Interviewer: The target comes from a Saprospira response regulator that has a CheY-like receiver domain and a helix-turn-helix DNA-binding domain. Its sequence is: MQLLILGENKLVSETLVELLAEQSSLALAYLALPACASCWLNEQKEELRQTHIFIINTDNAYEKGVECLKTLRGAYPEAPIFVVDQHESPSLIALCAAAGANAYFSLSGSLNKLEQAISSCLINGQ

The starting nanobody, numbered sequentially like the target, is: DVQLVESGGGLVQPGGSLRLSCAASESSFGKSVLAWYRQGPGEQRELVAVIMRKGSILYADSVKGRFTISRDNAKNMVYLLMSNLRPEDTAVYYCNRFFGKPWGQGTQVTVSS

Where does it sit?

Designer: On a helical surface where target Leu11, Val12, Thr15 and Leu19 lie among Lys10, Glu14, Glu18 and Glu22, and on loops around target Gln86 and Leu107. The binder mainly uses CDR2, CDR3 and nearby framework. All structures and outcomes here are model predictions, untested by experiment. Each variant is compared with the template, the best design so far.

Interviewer: Take R53Y, L58M and F99L. In CDR2, Arg53 grazes target Glu22 and Leu58 rests on target Glu14 and Thr15; in CDR3, Phe99 meets target Leu107. Better, worse or a tie?

Designer: Far worse, in the prediction. No reliable placement emerges, so there are no contacts to show which change is responsible.

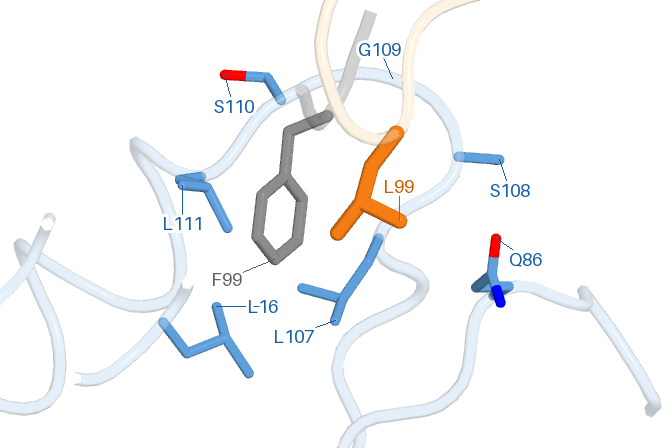
F99L near target Gln86 and Leu107, with the old side chain gray, the new one orange and target residues blue. Each close-up shows one of several predicted models, with close polar atoms joined by dashes; the discussion ignores those that don't recur across predictions.

Interviewer: What do M52L, S56T, L58V and K101G do? In CDR2, Met52 covers target Glu18 and Leu19, Ser56 brushes Glu18, and Leu58 meets Glu14 and Thr15. CDR3's Lys101 touches target Ser108.

Designer: They leave predicted binding about unchanged, and the template stays. Leu52 trades target Leu19 for Glu22, Val58 trades Thr15 for Leu11, and Thr56 settles against Glu18. Gly101 loses contact, while binder Arg53 gains a salt bridge to target Glu115. Gains and losses may cancel.

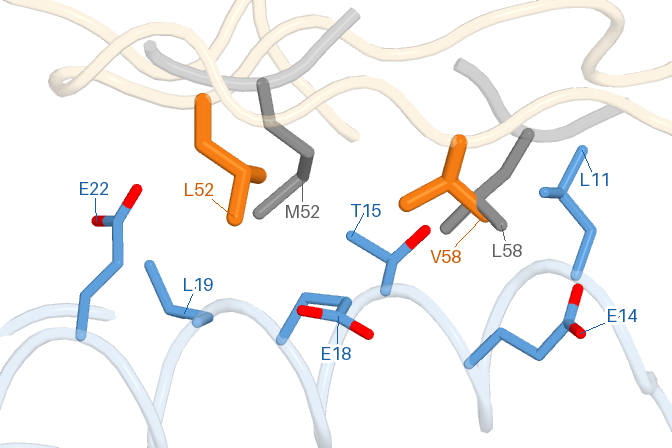
M52L and L58V beside target Leu11, Glu14, Glu18 and Leu19.

Interviewer: How do M52W and R53T compare? Met52 lies over target Glu18 and Leu19, with Arg53 just reaching Glu22.

Designer: They probably underperform the template by a wide margin, and the model cannot place the binder confidently. Tryptophan may be too bulky, or the positive charge may be missed near the target's glutamates.

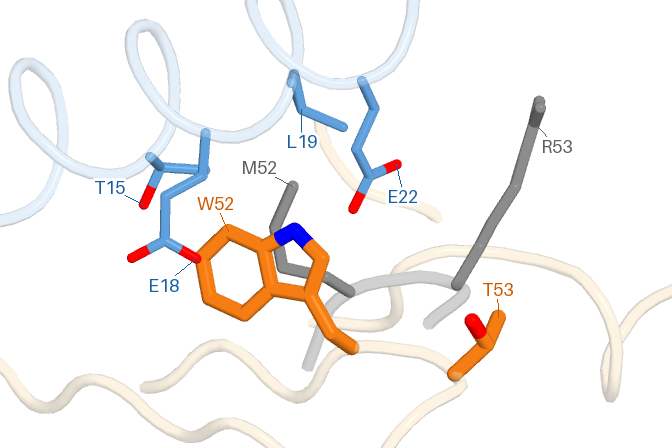
M52W and R53T facing target Glu18, Leu19 and Glu22.

Interviewer: Do we lose affinity with R53Y, L58R, Y59F and F98G? Arg53 skims target Glu22, Leu58 meets Glu14 and Thr15, CDR2's Tyr59 skims Leu11, and CDR3's Phe98 covers Thr15 and Leu19.

Designer: Yes, predicted affinity falls. Arg58 forms a salt bridge with target Glu14 and Phe59 still skims Leu11, but Tyr53 and Gly98 hold nothing. Binder Phe99 takes up Phe98's former partners, and framework Asp61 loses its salt bridge to target Lys10. The new charge pair apparently cannot offset these losses.

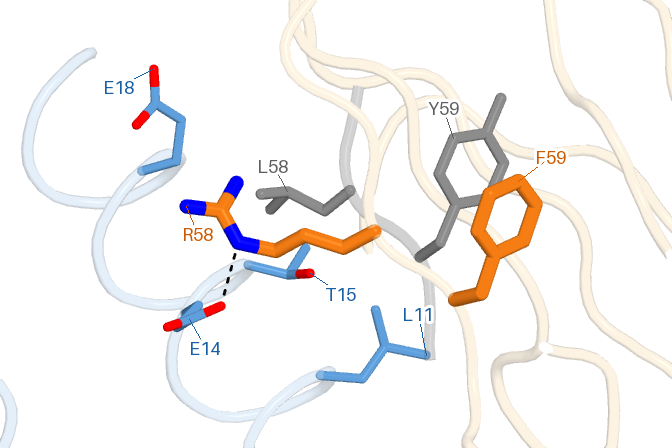
L58R and Y59F near target Leu11 and Glu14.

Interviewer: How would you rate V50L, S56M, F99L and K101R? CDR2's Val50 sits against target Leu11 and Thr15, Ser56 brushes Glu18, Phe99 meets Leu107, and Lys101 meets Ser108.

Designer: Much worse by prediction, with no dependable binding arrangement. Leucine could crowd position 50, but the changes cannot be separated.

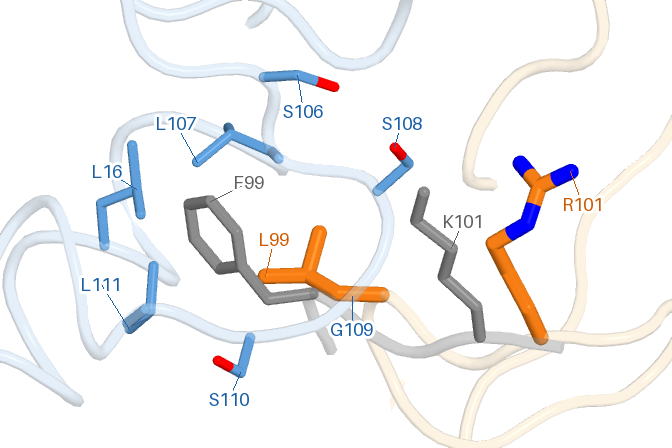
F99L and K101R by target Leu107 and Ser108.

Interviewer: What is the effect of F99L with G100K? Phe99 leans on target Leu107, while its neighbor Gly100 has no lasting contact.

Designer: Computed binding hardly changes, so we keep the template. Leu99 retains target Leu107 and adds Gln86, Lys100 finds no partner, and binder Lys101 leaves target Ser108. Leucine can apparently serve here, so F99L alone is unlikely to explain the earlier large losses.

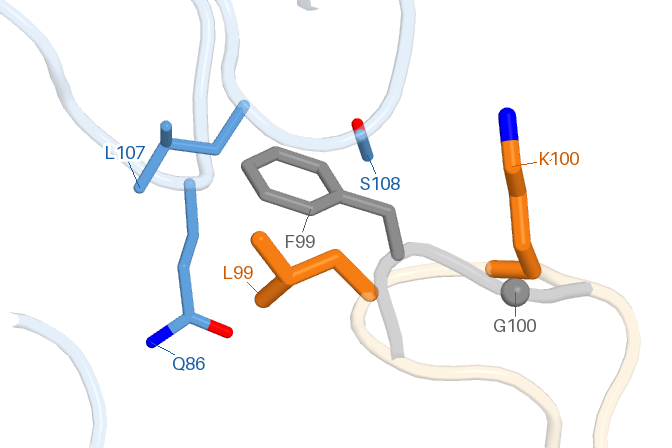
F99L and G100K near target Gln86 and Leu107, with the old binder laid onto the new pose.

Interviewer: How does V33T with F99L measure up? CDR1's Val33 only brushes target Leu19, and Phe99 meets Leu107.

Designer: It probably falls short of the template. Thr33 still brushes Leu19, while Leu99 touches target Leu107 and Leu111 and makes a backbone hydrogen bond with Gly109. Those contacts don't explain the decline, though a hydroxyl beside hydrophobic Leu19 may be unfavorable.

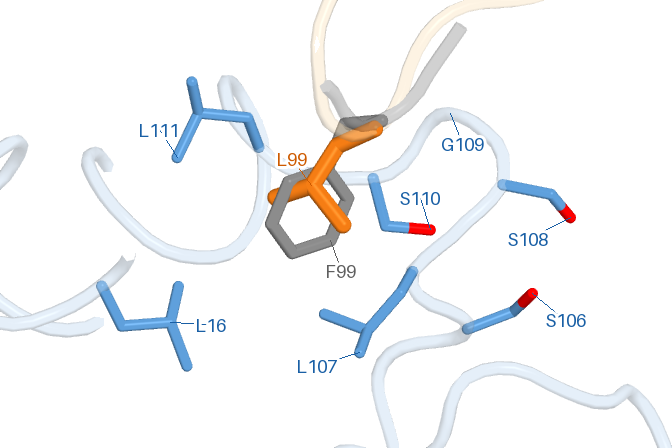
F99L among target Leu107, Gly109 and Leu111.

Interviewer: Do L58Q and G100S cost affinity? Leu58 rests on target Glu14 and Thr15, and Gly100 has no regular partner.

Designer: Yes, the model expects a drop. Gln58 touches target Leu11 and hydrogen-bonds to Glu14, and Ser100 grazes Ser108. However, the binder loses Met52's contact with target Leu19, Lys101's with Ser108, and Asp61's salt bridge. Those losses also accompany Arg58, suggesting that a long polar side chain here unsettles the interface.

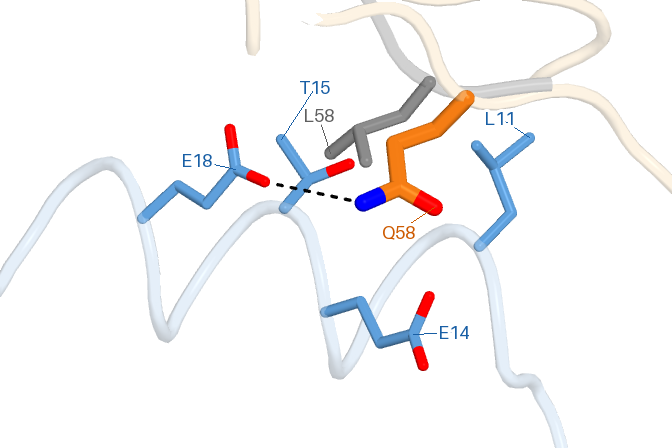
L58Q beside target Leu11, Glu14 and Thr15.

Interviewer: What is the verdict on V33L and K54R? Val33 just reaches target Leu19, and CDR2's Lys54 just reaches Glu22.

Designer: Better, as predicted, and this becomes the template. Leu33 now presses against Leu19, Arg54 remains marginal, and binder Lys101 loosens from target Ser108. The longer hydrophobic side chain plausibly closes a gap, although neither change is tried alone.

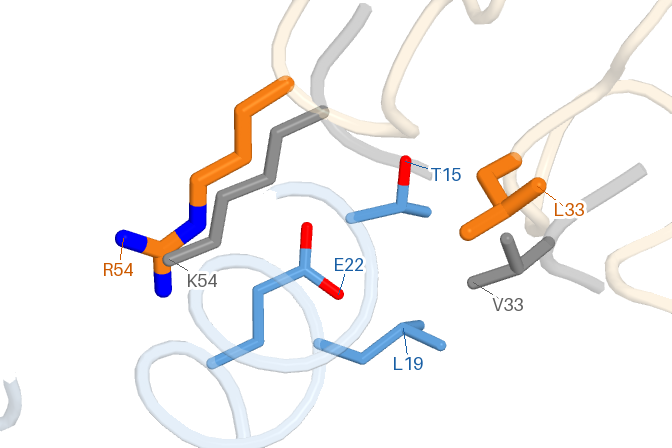
V33L and K54R near target Leu19 and Glu22.

Interviewer: What happens with M52L, R54K, L58I and K101G? Met52 covers target Glu18 and Leu19, Leu58 meets Glu14 and Thr15, and Arg54 and Lys101 lightly touch Glu22 and Ser108, respectively.

Designer: They sharply impair predicted binding. Ile58 spreads from target Leu11 to Glu18, Lys54 meets Glu22, and binder Arg53 pairs with Glu115, while Gly101 touches nothing. But binder Leu52 and Phe98 both lose target Leu19, Val50 loses Thr15, and framework Leu47 loses Val12. Uncovering that largely hydrophobic patch may outweigh the gains.

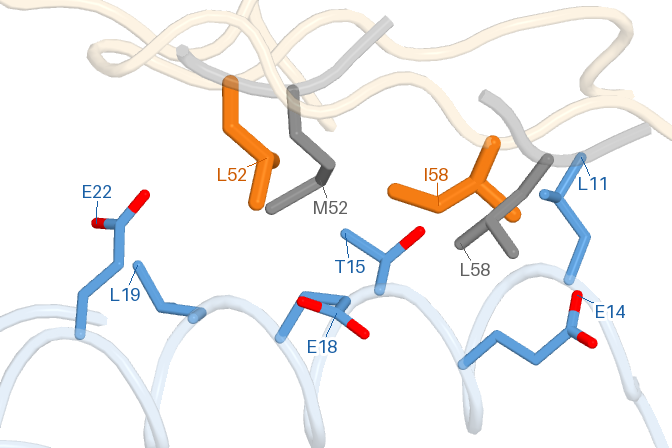
L58I and M52L along target Leu11, Thr15, Glu18 and Leu19.

Interviewer: Where do V50D and Y59G stand against the template? Val50 contacts target Thr15, and Tyr59 grazes Leu11.

Designer: Probably far behind, with no trustworthy pose. Burying aspartate near target Leu11 should be costly, and glycine may loosen the binder's strand.

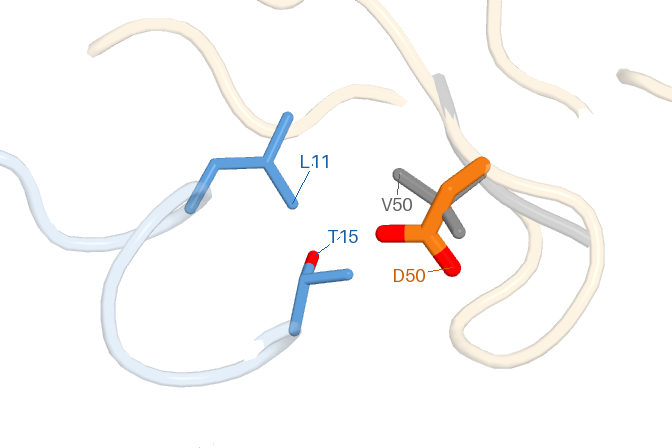
V50D near target Leu11 and Thr15, with the variant laid onto the earlier design's pose.

Interviewer: Is affinity lost with L33V, M52L, S56T and K101E? Leu33 meets target Leu19, Met52 meets Glu18 and Leu19, Ser56 skims Glu18, and Lys101 skims Ser108.

Designer: Yes, computed affinity declines. Glu101 rests on target Ser108 and Thr56 only skims Glu18. Val33 withdraws to a faint touch on Leu19, Leu52 keeps only Glu18, and binder Leu58 loses Thr15. Poorer coverage of target Leu19 is a plausible cause.

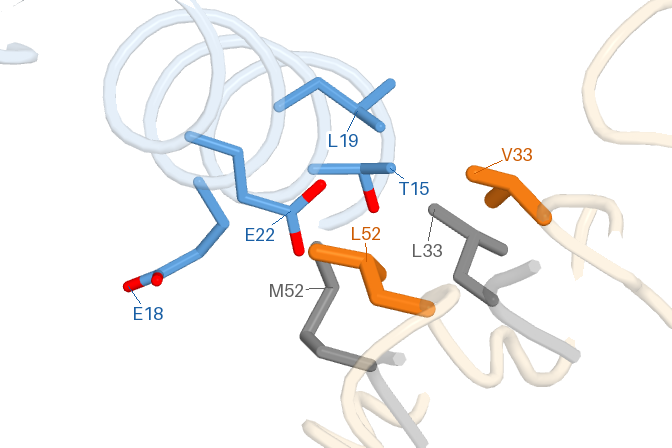
M52L and L33V around target Glu18 and Leu19.

Interviewer: How do you classify S32Y, S56T and I57Q? Ser56 brushes target Glu18; CDR1's Ser32 and CDR2's Ile57 make no persistent contact.

Designer: Predicted better, and all are carried forward. Thr56 nestles against Glu18, perhaps through its extra methyl group, while Tyr32 and Gln57 remain unengaged. Binder Phe98 shifts from target Leu19 to Val12, Leu47 leaves Val12, and Val50 leaves Thr15. These mixed shifts don't clearly explain the gain.

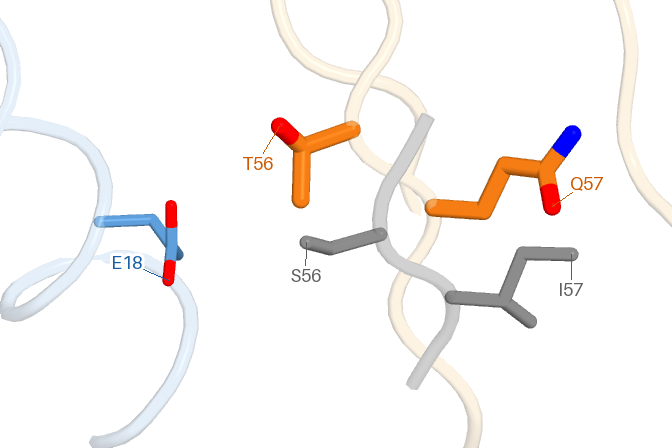
S56T and I57Q near target Glu18.

Interviewer: What do L33H and M52L do to binding? Both old residues touch target Leu19, and Met52 also touches Glu18.

Designer: They weaken it in the model. The new residues keep those partners, and binder Phe98 moves from target Val12 back to Leu19. Polar histidine may suit Leu19 less well than leucine, but its effect isn't isolated.

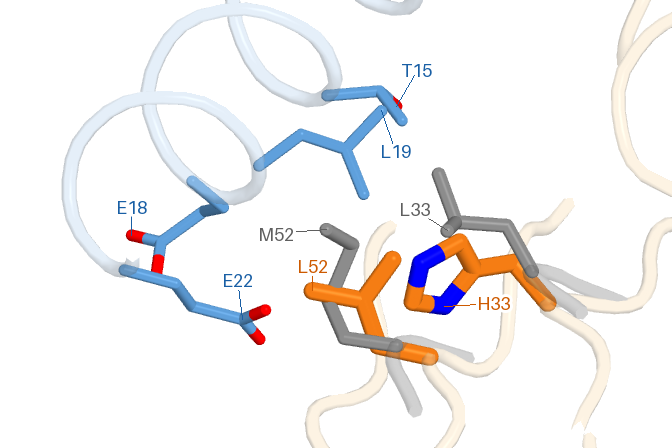
M52L and L33H beside target Glu18 and Leu19.

Interviewer: How do V50N and R53K fare? In this template, Val50 touches target Leu11, and Arg53 forms salt bridges with Glu22 and Glu115.

Designer: They probably trail it. Asn50 hydrogen-bonds to target Thr15 but loses Leu11. Lys53 makes no stable contact, though binder Arg54 takes over Glu22. Charge alone seems insufficient at 53, where arginine's reach and broad tip may matter.

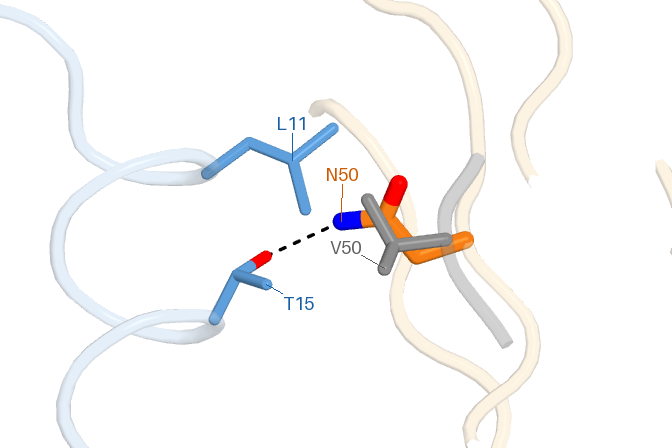
V50N next to target Leu11 and Thr15.

Interviewer: Would G30S, K31E, M52L and L58V sacrifice affinity? CDR1's Gly30 and Lys31 have no consistent contacts, Met52 covers target Glu18 and Leu19, and Leu58 meets Thr15 and Glu18.

Designer: No, predicted affinity rises, making this the template. Leu52 keeps both partners, Val58 extends to target Leu11 and Glu14, and binder Val50 regains Thr15. Ser30 stays free, but target Ser110 is now grazed by Glu31, contacted by Tyr32, and hydrogen-bonded through its backbone to Arg53, which releases Glu22. Compact valine may let the binder settle closer. Since M52L and L58V also appear in an earlier tie, context seems important.

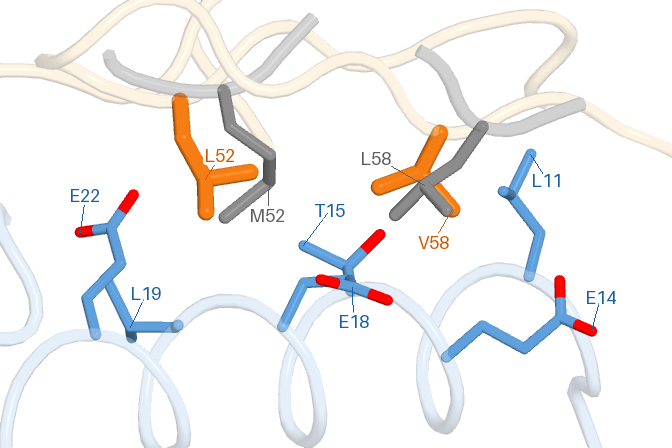
L58V and M52L against target Leu11, Glu14, Thr15, Glu18 and Leu19.

Interviewer: How would you label V58F and F99Y? Val58 spans target Leu11, Glu14, Thr15 and Glu18; Phe99 contacts Val12, Gln86, Leu107 and Ser108.

Designer: Far worse, the model predicts. Tyr99 keeps those partners, but Phe58 loses Leu11. Binder Tyr32, Val50 and Leu52 lose target Ser110, Thr15 and Leu19, respectively, although Leu33 regains Leu19 and Arg53 regains Glu22. The ring at 58 may wedge the surfaces apart, or tyrosine's hydroxyl may be poorly accommodated.

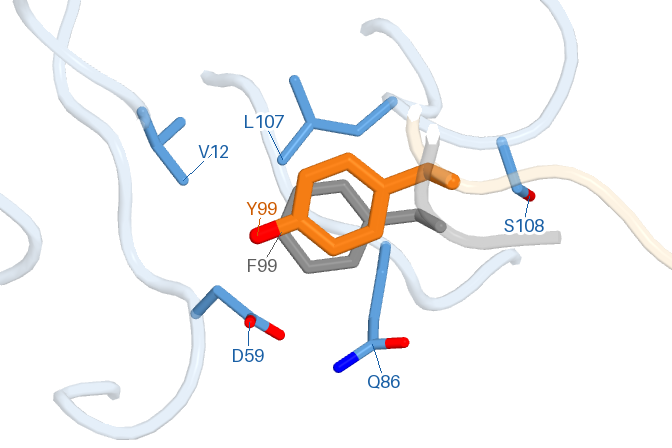
F99Y among target Val12, Asp59, Gln86 and Leu107.

Interviewer: Which design is best overall?

Designer: The one combining G30S, K31E, S32Y, V33L, M52L, K54R, S56T, I57Q and L58V. It is predicted to be far better than the start, with a confidently modelled interface. Its sequence is: DVQLVESGGGLVQPGGSLRLSCAASESSFSEYLLAWYRQGPGEQRELVAVILRRGTQVYADSVKGRFTISRDNAKNMVYLLMSNLRPEDTAVYYCNRFFGKPWGQGTQVTVSS

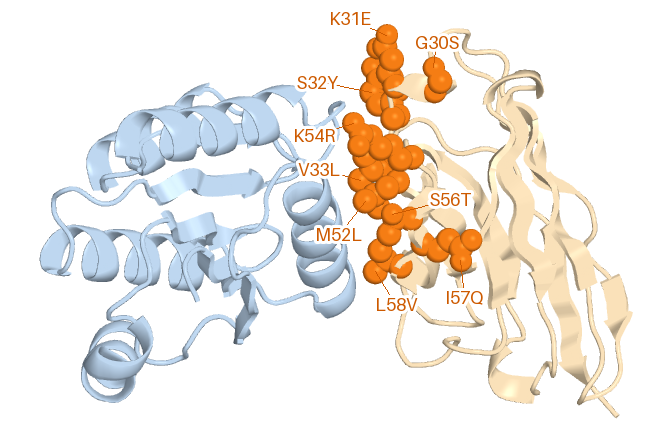
The whole final complex, with the target pale blue, the binder pale orange, and side chains differing from the start as orange spheres.

Interviewer: What does this target want from a binder?

Designer: The predictions favor modest hydrophobic side chains along the target helix: binder Leu47, Val50 and Val58 around target Leu11, leucine or methionine at 52 over Glu18 and Leu19, and Thr56 against Glu18. Leucine is also favored at 33, though its contact with Leu19 comes and goes. Binder Phe98 covers target Val12, Thr15 and Leu111, while Phe99 reaches Gln86 and Leu107, where leucine can be tolerated.

At the edges, binder Tyr32 meets target Gly109 and Ser110, and Arg53 engages Ser110's backbone and Glu115. Framework Asp61 and Lys64 pair with target Lys10 and Glu14, respectively, although each also lies near a like charge.

The predictions discourage polar residues at 33, 50 and 58, large rings at 52 and 58, and replacing Arg53 or stripping away Phe98's side chain. Because the changes come in groups, these preferences are inferences, but a new hydrogen bond or salt bridge repeatedly fails to rescue a variant that loses hydrophobic contact.